User: The target is a cupredoxin domain-containing protein from Pontibacter.

Target sequence: MKNTLLLLCCLTLLNGLLPSFGSSSLGSHRVEIVQMRFQPAELSVKKGDTVVFVNKDVVTHNVTEESGKSWKSPALASGESWIVVVSRTSDYYCSFHPMMKGKILIE

Starting minibinder: DDEDVEALRRAVSRLLRRAFRAAERNKNPRIRANYRRDLERIRRLVRNKRFRPYEYRDLIRYLPILYRNIVQ

A model of the two together, with the target as the first chain:
């Protein structure tokens, strides 16, 4: 009798110790490079989300974080994509076309 | 017909020449080289392949966008 009650308490405690953690798993977001612009030009994400850049222009682009300390994609030919994990609010641009700017905001 | 395609091709050529002239006026040598490379690629695509009419029309819409980027 006592051993059965202890097993039930352990199962209850174990269930209580394993709450659902899946509510804020990885997010993935898409930015298209099109018509000489980043679309959307401003994107809000959670820390640790991924952003996929897809070049839909006929010309080559890249994605360069402005501080120079975080990330820079390779040259992306038409149709190519690149993925980055974002950990902080970032301003970025195309280093081939510096008037092309974008922003990723951490919520 | 072929005359319509040739008119579209000539329009693309005019837009390319305009964009090349604008790129050459850019005073930053690196930016000038980037735009020249872009325009040379487009020119090669047009010269190396016979486009469908809609492909020429797409370039006719795109090249003014590129031009505005060059002259900003």
């Amino acid at each position: 009798m006592k051993n059965t009650l202890l097993l039930l308490c352990c199962l209850t405690l174990l269930n209580g110790l394993l709450p659902s953690f899946g509510s804020s798993s990885l997010g993935s977001h898409r930015v298209e490079i099109v018509q000489m612009r980043f679309q959307p030009a401003e994107l809000s994400v959670k820390k640790g989300d991924t952003v996929v850049f897809v070049n839909k222009d006929v010309v080559t682009h890249n994605v360069t974080e402005e501080s120079g300390k975080s990330w820079k994609s390779p040259a992306l030919a038409s149709g190519e994509s690149w993925i980055v994990v974002v950990s902080r609010t970032s301003d970025y641009y195309c280093s081939f076309h510096p008037m092309m700017k974008g922003k990723i905001l951490i919520e | 017909d072929d005359e319509d395609v040739e008119a579209l091709r000539r329009a693309v050529s005019r837009l390319l020449r305009r964009a090349f002239r604008a790129a050459e006026r850019n005073k930053n040598p690196r930016i000038r080289a980037n735009y020249r490379r872009d325009l040379e690629r487009i020119r090669r695509l047009v010269r190396n392949k016979r486009f469908r009419p809609y492909e020429y029309r797409d370039l006719i819409r795109y090249l003014p966008i590129l031009y505005r980027n060059i002259v900003q």

All structures and binding effects here are computed, not measured.

Is the binder's D38→M variant predicted to hold onto the target as well as before?

Advisor: No, it is predicted to hold on far less well. D38, in the binder's second helix, rests against target V59 and hydrogen-bonds to target H97. Methionine has no carboxylate to make that bond, which may be why the variant finds no reliable placement.

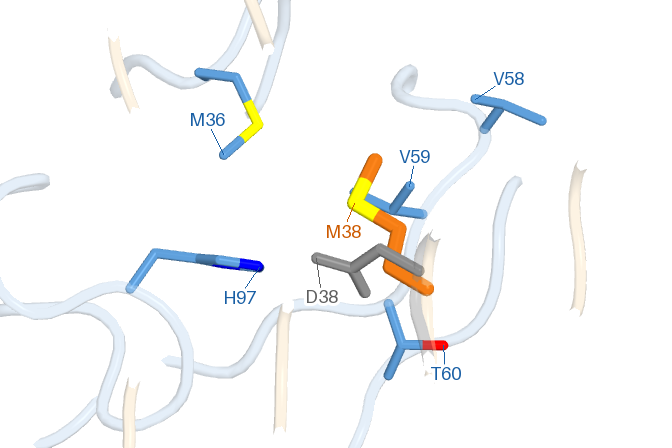
D38→M overlaid on the earlier pose near target V59 and H97, with the old side chain gray, the new one orange and target residues blue. Here and below, any dashes link polar atoms that lie close in one sampled model; the text counts only contacts that most of the models share.

User: True or false: N34→A, Y35→D and I42→V together strengthen predicted binding.

Advisor: False; predicted binding gets much weaker, with no dependable pose. In the starting binder, N34 hydrogen-bonds to the backbone of target F96, Y35 lies against target H97, and I42 covers target V58 and V59. All three side chains shrink, plausibly stripping contact from the second helix, but their effects cannot be separated.

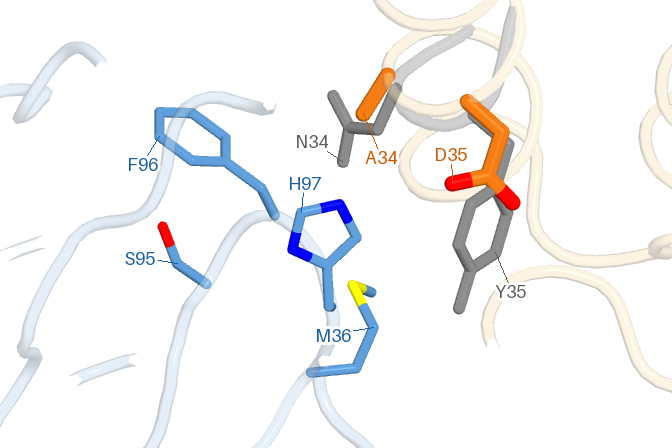
N34→A and Y35→D overlaid on the earlier pose near target F96 and H97.

User: Assess whether R30→L, D38→Q and N69→F damage predicted binding.

Advisor: They do; predicted binding suffers badly, and the placement becomes uncertain. Leucine cannot reproduce the side-chain hydrogen bonding available to binder R30, which bonds to the backbone of target S95. Glutamine is longer than D38 and uncharged, while phenylalanine adds bulk where N69 meets target M36. Any of these could contribute.

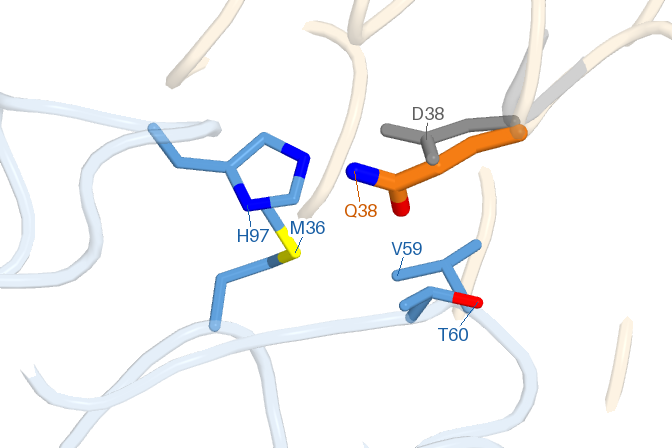
D38→Q overlaid on the earlier pose near target V59 and H97.

User: What happens to predicted affinity when I42→L, N69→I and Q72→V are introduced?

Advisor: Predicted affinity falls sharply, and the binder shifts. L42 only grazes target V58, where isoleucine covered V58 and V59, and neither I69 nor V72 keeps a steady contact. Binder Y62 also loses target M36 and D57. Binder R61 gains a hydrogen bond to the backbone of target K56, and R68 reaches M36, but R68 also nears target R37, a potentially repulsive pairing.

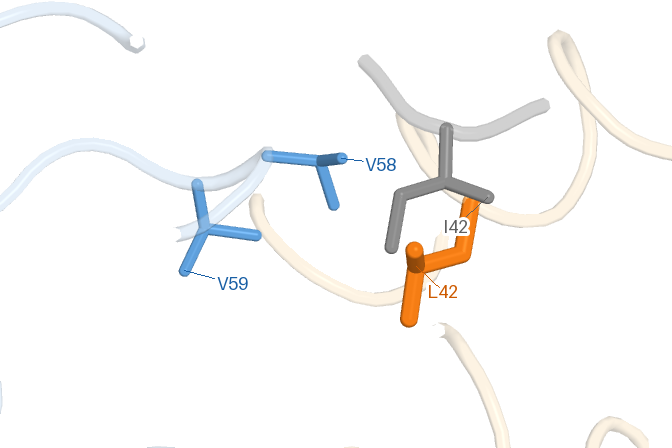
I42→L beside target V58 and V59.

User: Would D38→P be expected to strengthen the binder's grip?

Advisor: No, it greatly weakens the predicted grip, leaving no trustworthy pose. Proline cannot make the aspartate's hydrogen bond to target H97, and it tends to disrupt helices. Since methionine also fares poorly here, the missing bond is a likely shared cause.

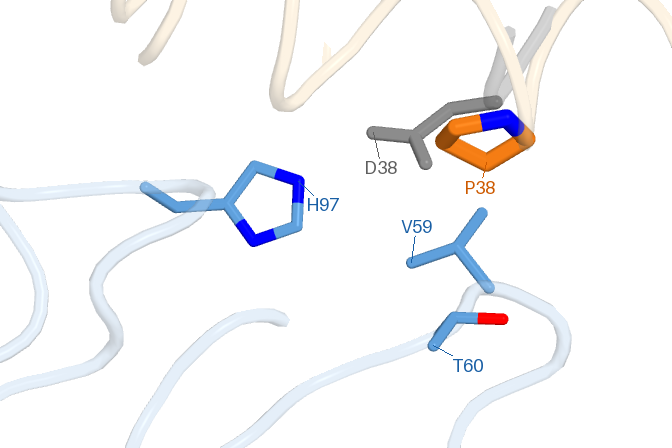
D38→P overlaid on the earlier pose near target V59 and H97.

User: With N34→F, I42→Y and N69→G, does the modelled binder still hold on as well?

Advisor: No, the modelled hold is far poorer, with no clear docking position. Phenylalanine removes binder N34's bond to the target F96 backbone, tyrosine may crowd target V58 and V59, and glycine leaves no side chain to meet target M36. No single substitution can be blamed.

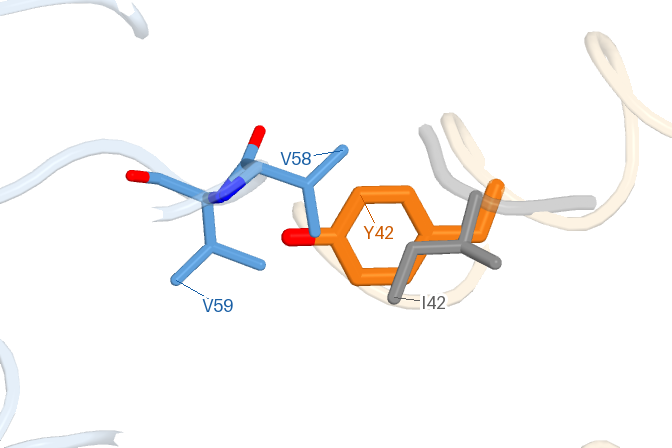
I42→Y overlaid on the earlier pose near target V58 and V59.

User: True or false: R30→E, N34→L and R41→P strengthen predicted binding.

Advisor: False; predicted binding is much weaker and the pose unreliable. The binder loses both side chains that hydrogen-bond to the target backbone at S95 and F96. R41 only brushes target V58, but a proline there could distort the helix carrying these contacts.

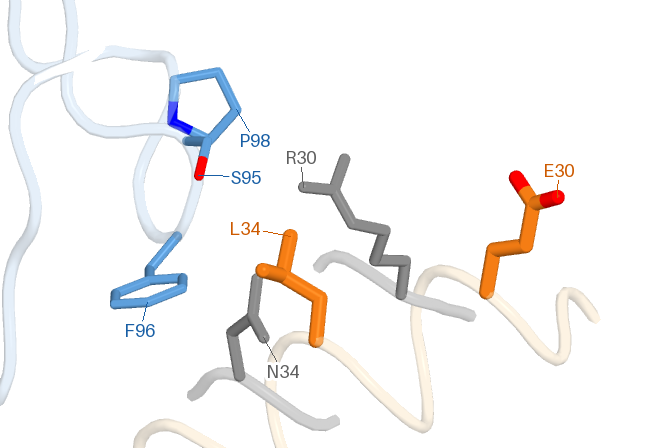
N34→L and R30→E with target S95, F96 and P98.

User: Assess whether N28→D, Y35→L and Y62→F damage predicted binding.

Advisor: They do; predicted binding suffers. Binder position 28, in a loop, has no steady target contact either way. L35 loses the tyrosine's contact with target H97. In the third helix, F62 gives up target Q35 and the hydrogen bond to D57, but keeps touching M36, D57 and V58 and adds V59. This candidate alone cannot show which change costs most.

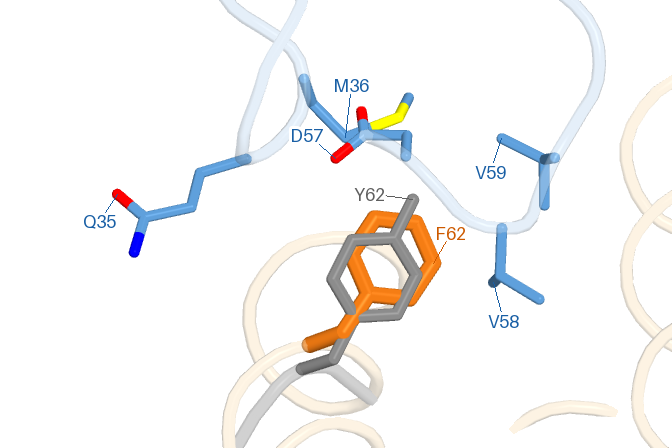
Y62→F among target Q35, M36, D57, V58 and V59.

User: What happens to predicted affinity with R30→K, D38→E and N69→A?

Advisor: Predicted affinity drops steeply, and no convincing pose emerges. Lysine and glutamate preserve charge but alter geometry, so the bonds to target S95 and H97 may need a precise reach. Alanine also offers target M36 less surface, so that explanation remains tentative.

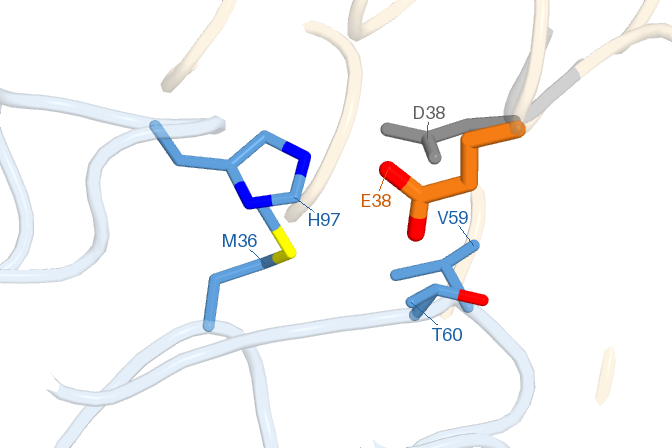
D38→E overlaid on the earlier pose near target V59 and H97.

User: Would N69→E strengthen the predicted grip?

Advisor: No, it weakens the predicted grip considerably. Binder E69 forms a salt bridge with target R37 but gives up the asparagine's contact with target M36. A charge may sit poorly beside that nonpolar methionine, and the new ion pair apparently does not compensate. The starting binder remains the best design so far.

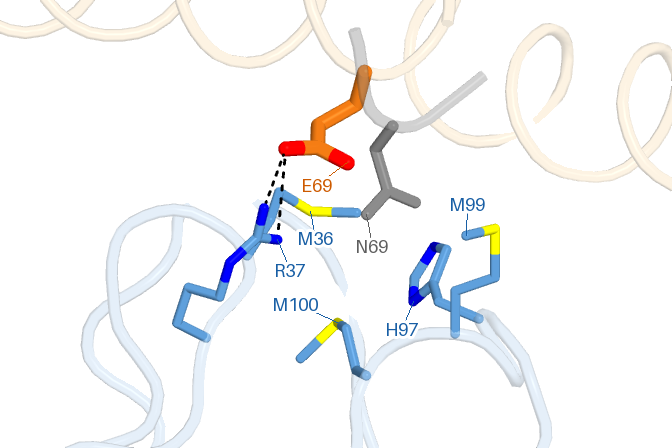
N69→E near target M36, R37 and M99.

User: Is the variant with Y62→F alone predicted to hold on as well as before?

Advisor: Yes, and even better in the prediction, so it becomes the best design so far. Dropping the hydroxyl costs the hydrogen bond to target D57, yet the ring retains Q35, M36, D57 and V58 and adds V59. Binder Q72 also settles against target M99. This largely nonpolar patch seems to prefer a plain ring, which points to N28→D, Y35→L or the combination for the earlier loss.

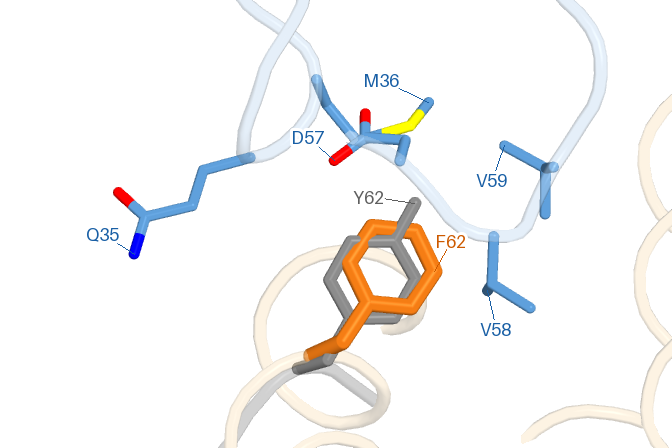
Y62→F alone among target Q35, M36, D57, V58 and V59.

User: True or false: adding N34→R, R41→M and Q72→M strengthens predicted binding.

Advisor: False; predicted binding gets weaker. Binder R34 keeps the bond to the target F96 backbone and adds contact with H97, while M41 only skims the target. At the binder's end, M72 loses target M99 and N69 loses target M36. Those losses may outweigh the gain.

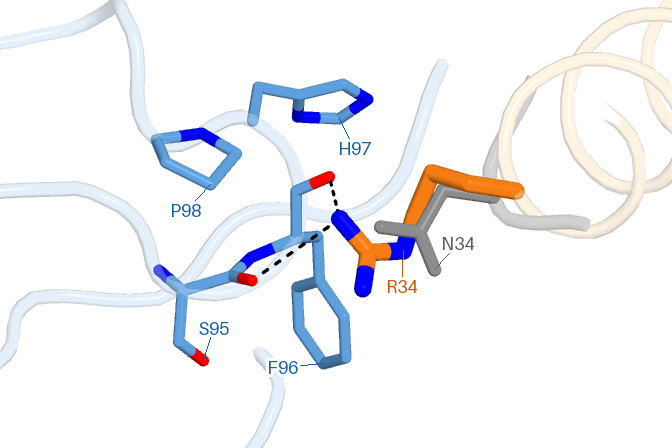
N34→R near target F96 and H97.

User: Assess whether N34→Y damages predicted binding.

Advisor: It does; predicted binding declines. The tyrosine still rests against target F96, but the hydrogen bond to its backbone disappears. With only one substitution involved, this suggests that the bond matters and that an aromatic contact does not replace it.

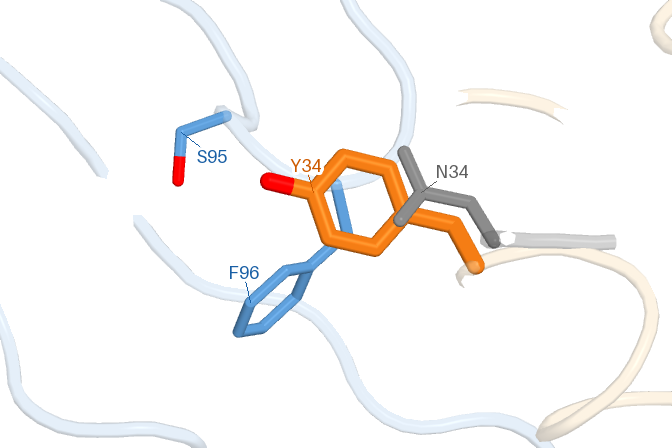
N34→Y beside target S95 and F96.

User: What happens to predicted affinity with L59→E, F62→M and I65→F?

Advisor: Predicted affinity falls a long way. Binder E59 makes fuller contact with target V58, and F65 keeps target Q35 and M36. However, M62 no longer reaches those last two, and binder I42 comes away from target V58 and V59. A flexible methionine may fill the space less well than a ring, though the bulkier F65 or charged E59 could also disturb the fit.

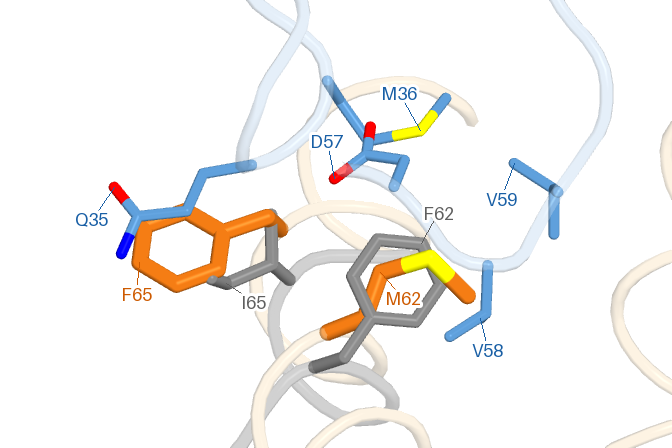
F62→M and I65→F near target Q35, M36, V58 and V59.

User: Would Y35→F, L45→M and N69→L strengthen the predicted grip?

Advisor: Yes, they strengthen predicted binding, and all three carry forward. Binder F35 keeps target H97, L69 keeps target M36, and both add target M99, which binder Q72 releases. M45 sits against target V58, which leucine only brushed. Broader hydrophobic contact is a plausible reason, though the credit belongs to the set.

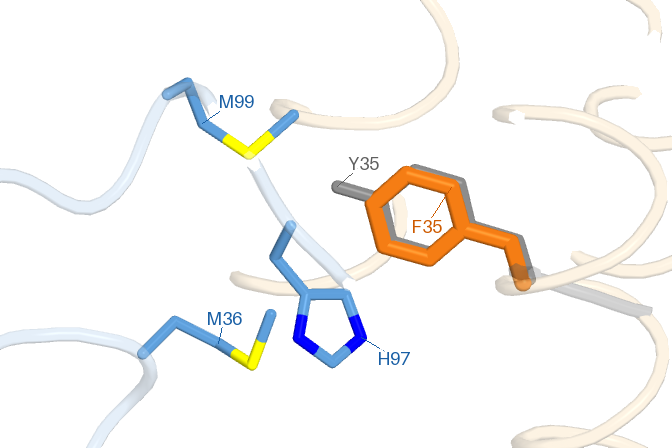
Y35→F near target H97 and M99.

User: With I31→D, R41→I and M45→K, does the modelled binder still hold on as well?

Advisor: Yes, the modelled hold is better still, making this the best design so far. Binder D31 and I41 touch the target only lightly, as their predecessors did. K45 keeps target V58, probably through its hydrocarbon stem, and binder L59 joins it there. Yet F35 loses target H97 and M99, and L69 loses M99, so the contacts do not readily explain the gain.

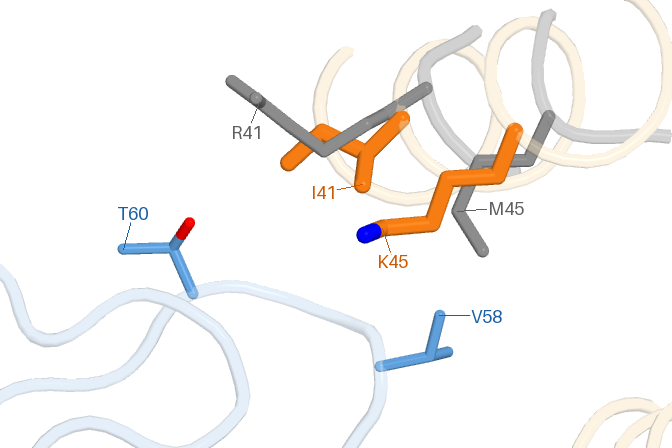
R41→I and M45→K near target V58 and T60.

User: True or false: P53→A strengthens predicted binding.

Advisor: False; predicted binding is essentially unchanged. Position 53 lies in the binder's third helix, and neither residue makes steady contact with the target, which fits the neutral result. The proline stays.

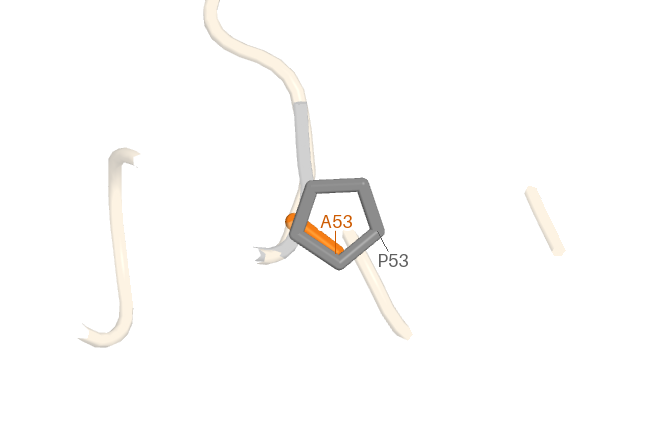
P53→A, with no target residue close enough to be drawn.

User: Assess whether F62→L, L66→R and L69→K damage predicted binding.

Advisor: They do; predicted binding suffers severely. Binder L62 merely grazes target D57, abandoning the ring's broad patch, and K69 loses target M36. R66 keeps M36 and forms a salt bridge with D57, while the binder's own R37 gains target F96. But binder R30 loses its bond to target S95, and K45 and L59 leave target V58. The new contacts seem a poor exchange for so much packing.

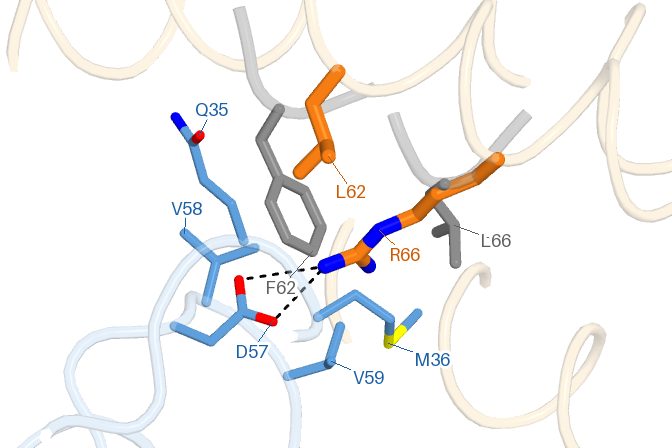
F62→L and L66→R near target M36, D57 and V58.

User: Which design comes out best, and what does this target want from a binder?

Advisor: The best carries I31→D, Y35→F, R41→I, L45→K, Y62→F and N69→L. It is predicted to bind far better than the start, with a confidently modelled interface.

Final sequence: DDEDVEALRRAVSRLLRRAFRAAERNKNPRDRANFRRDLEIIRRKVRNKRFRPYEYRDLIRFLPILYRLIVQ

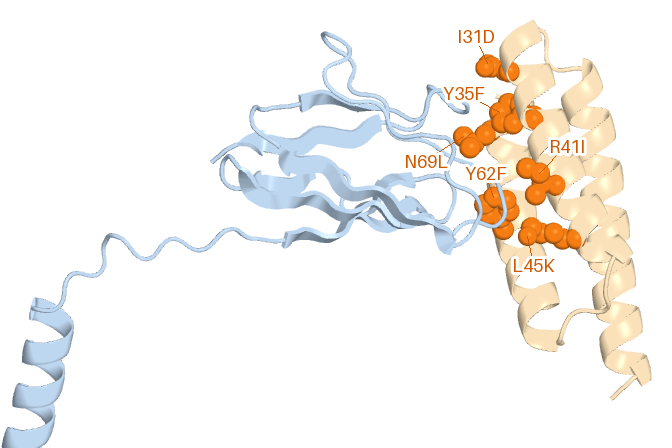
The final complex, with the target pale blue, the binder pale orange and side chains that differ from the start as orange spheres.

The predictions favor two helices laid against the target's loops. In the binder's second helix, R30 and N34 donate hydrogen bonds to the target backbone at S95 and F96, and the short, acidic D38 bonds to target H97. Single substitutions support keeping D38 and N34, while the evidence for R30 comes only from combinations.

Elsewhere, the predictions favor mostly nonpolar contact. Binder F62 spans target Q35, M36, D57, V58 and V59, and does better without a hydroxyl. Binder I42 covers V58 and V59, with L59 and the lysine at 45 also against V58, while I65, L66 and L69 gather around target M36.

They disfavor proline within the second helix, replacing the ring at 62 with an aliphatic side chain, and charge at 69. Both candidates that gain a salt bridge lose nonpolar contact and are predicted to bind far worse, so packing around target M36, V58 and V59 appears the better thing to preserve.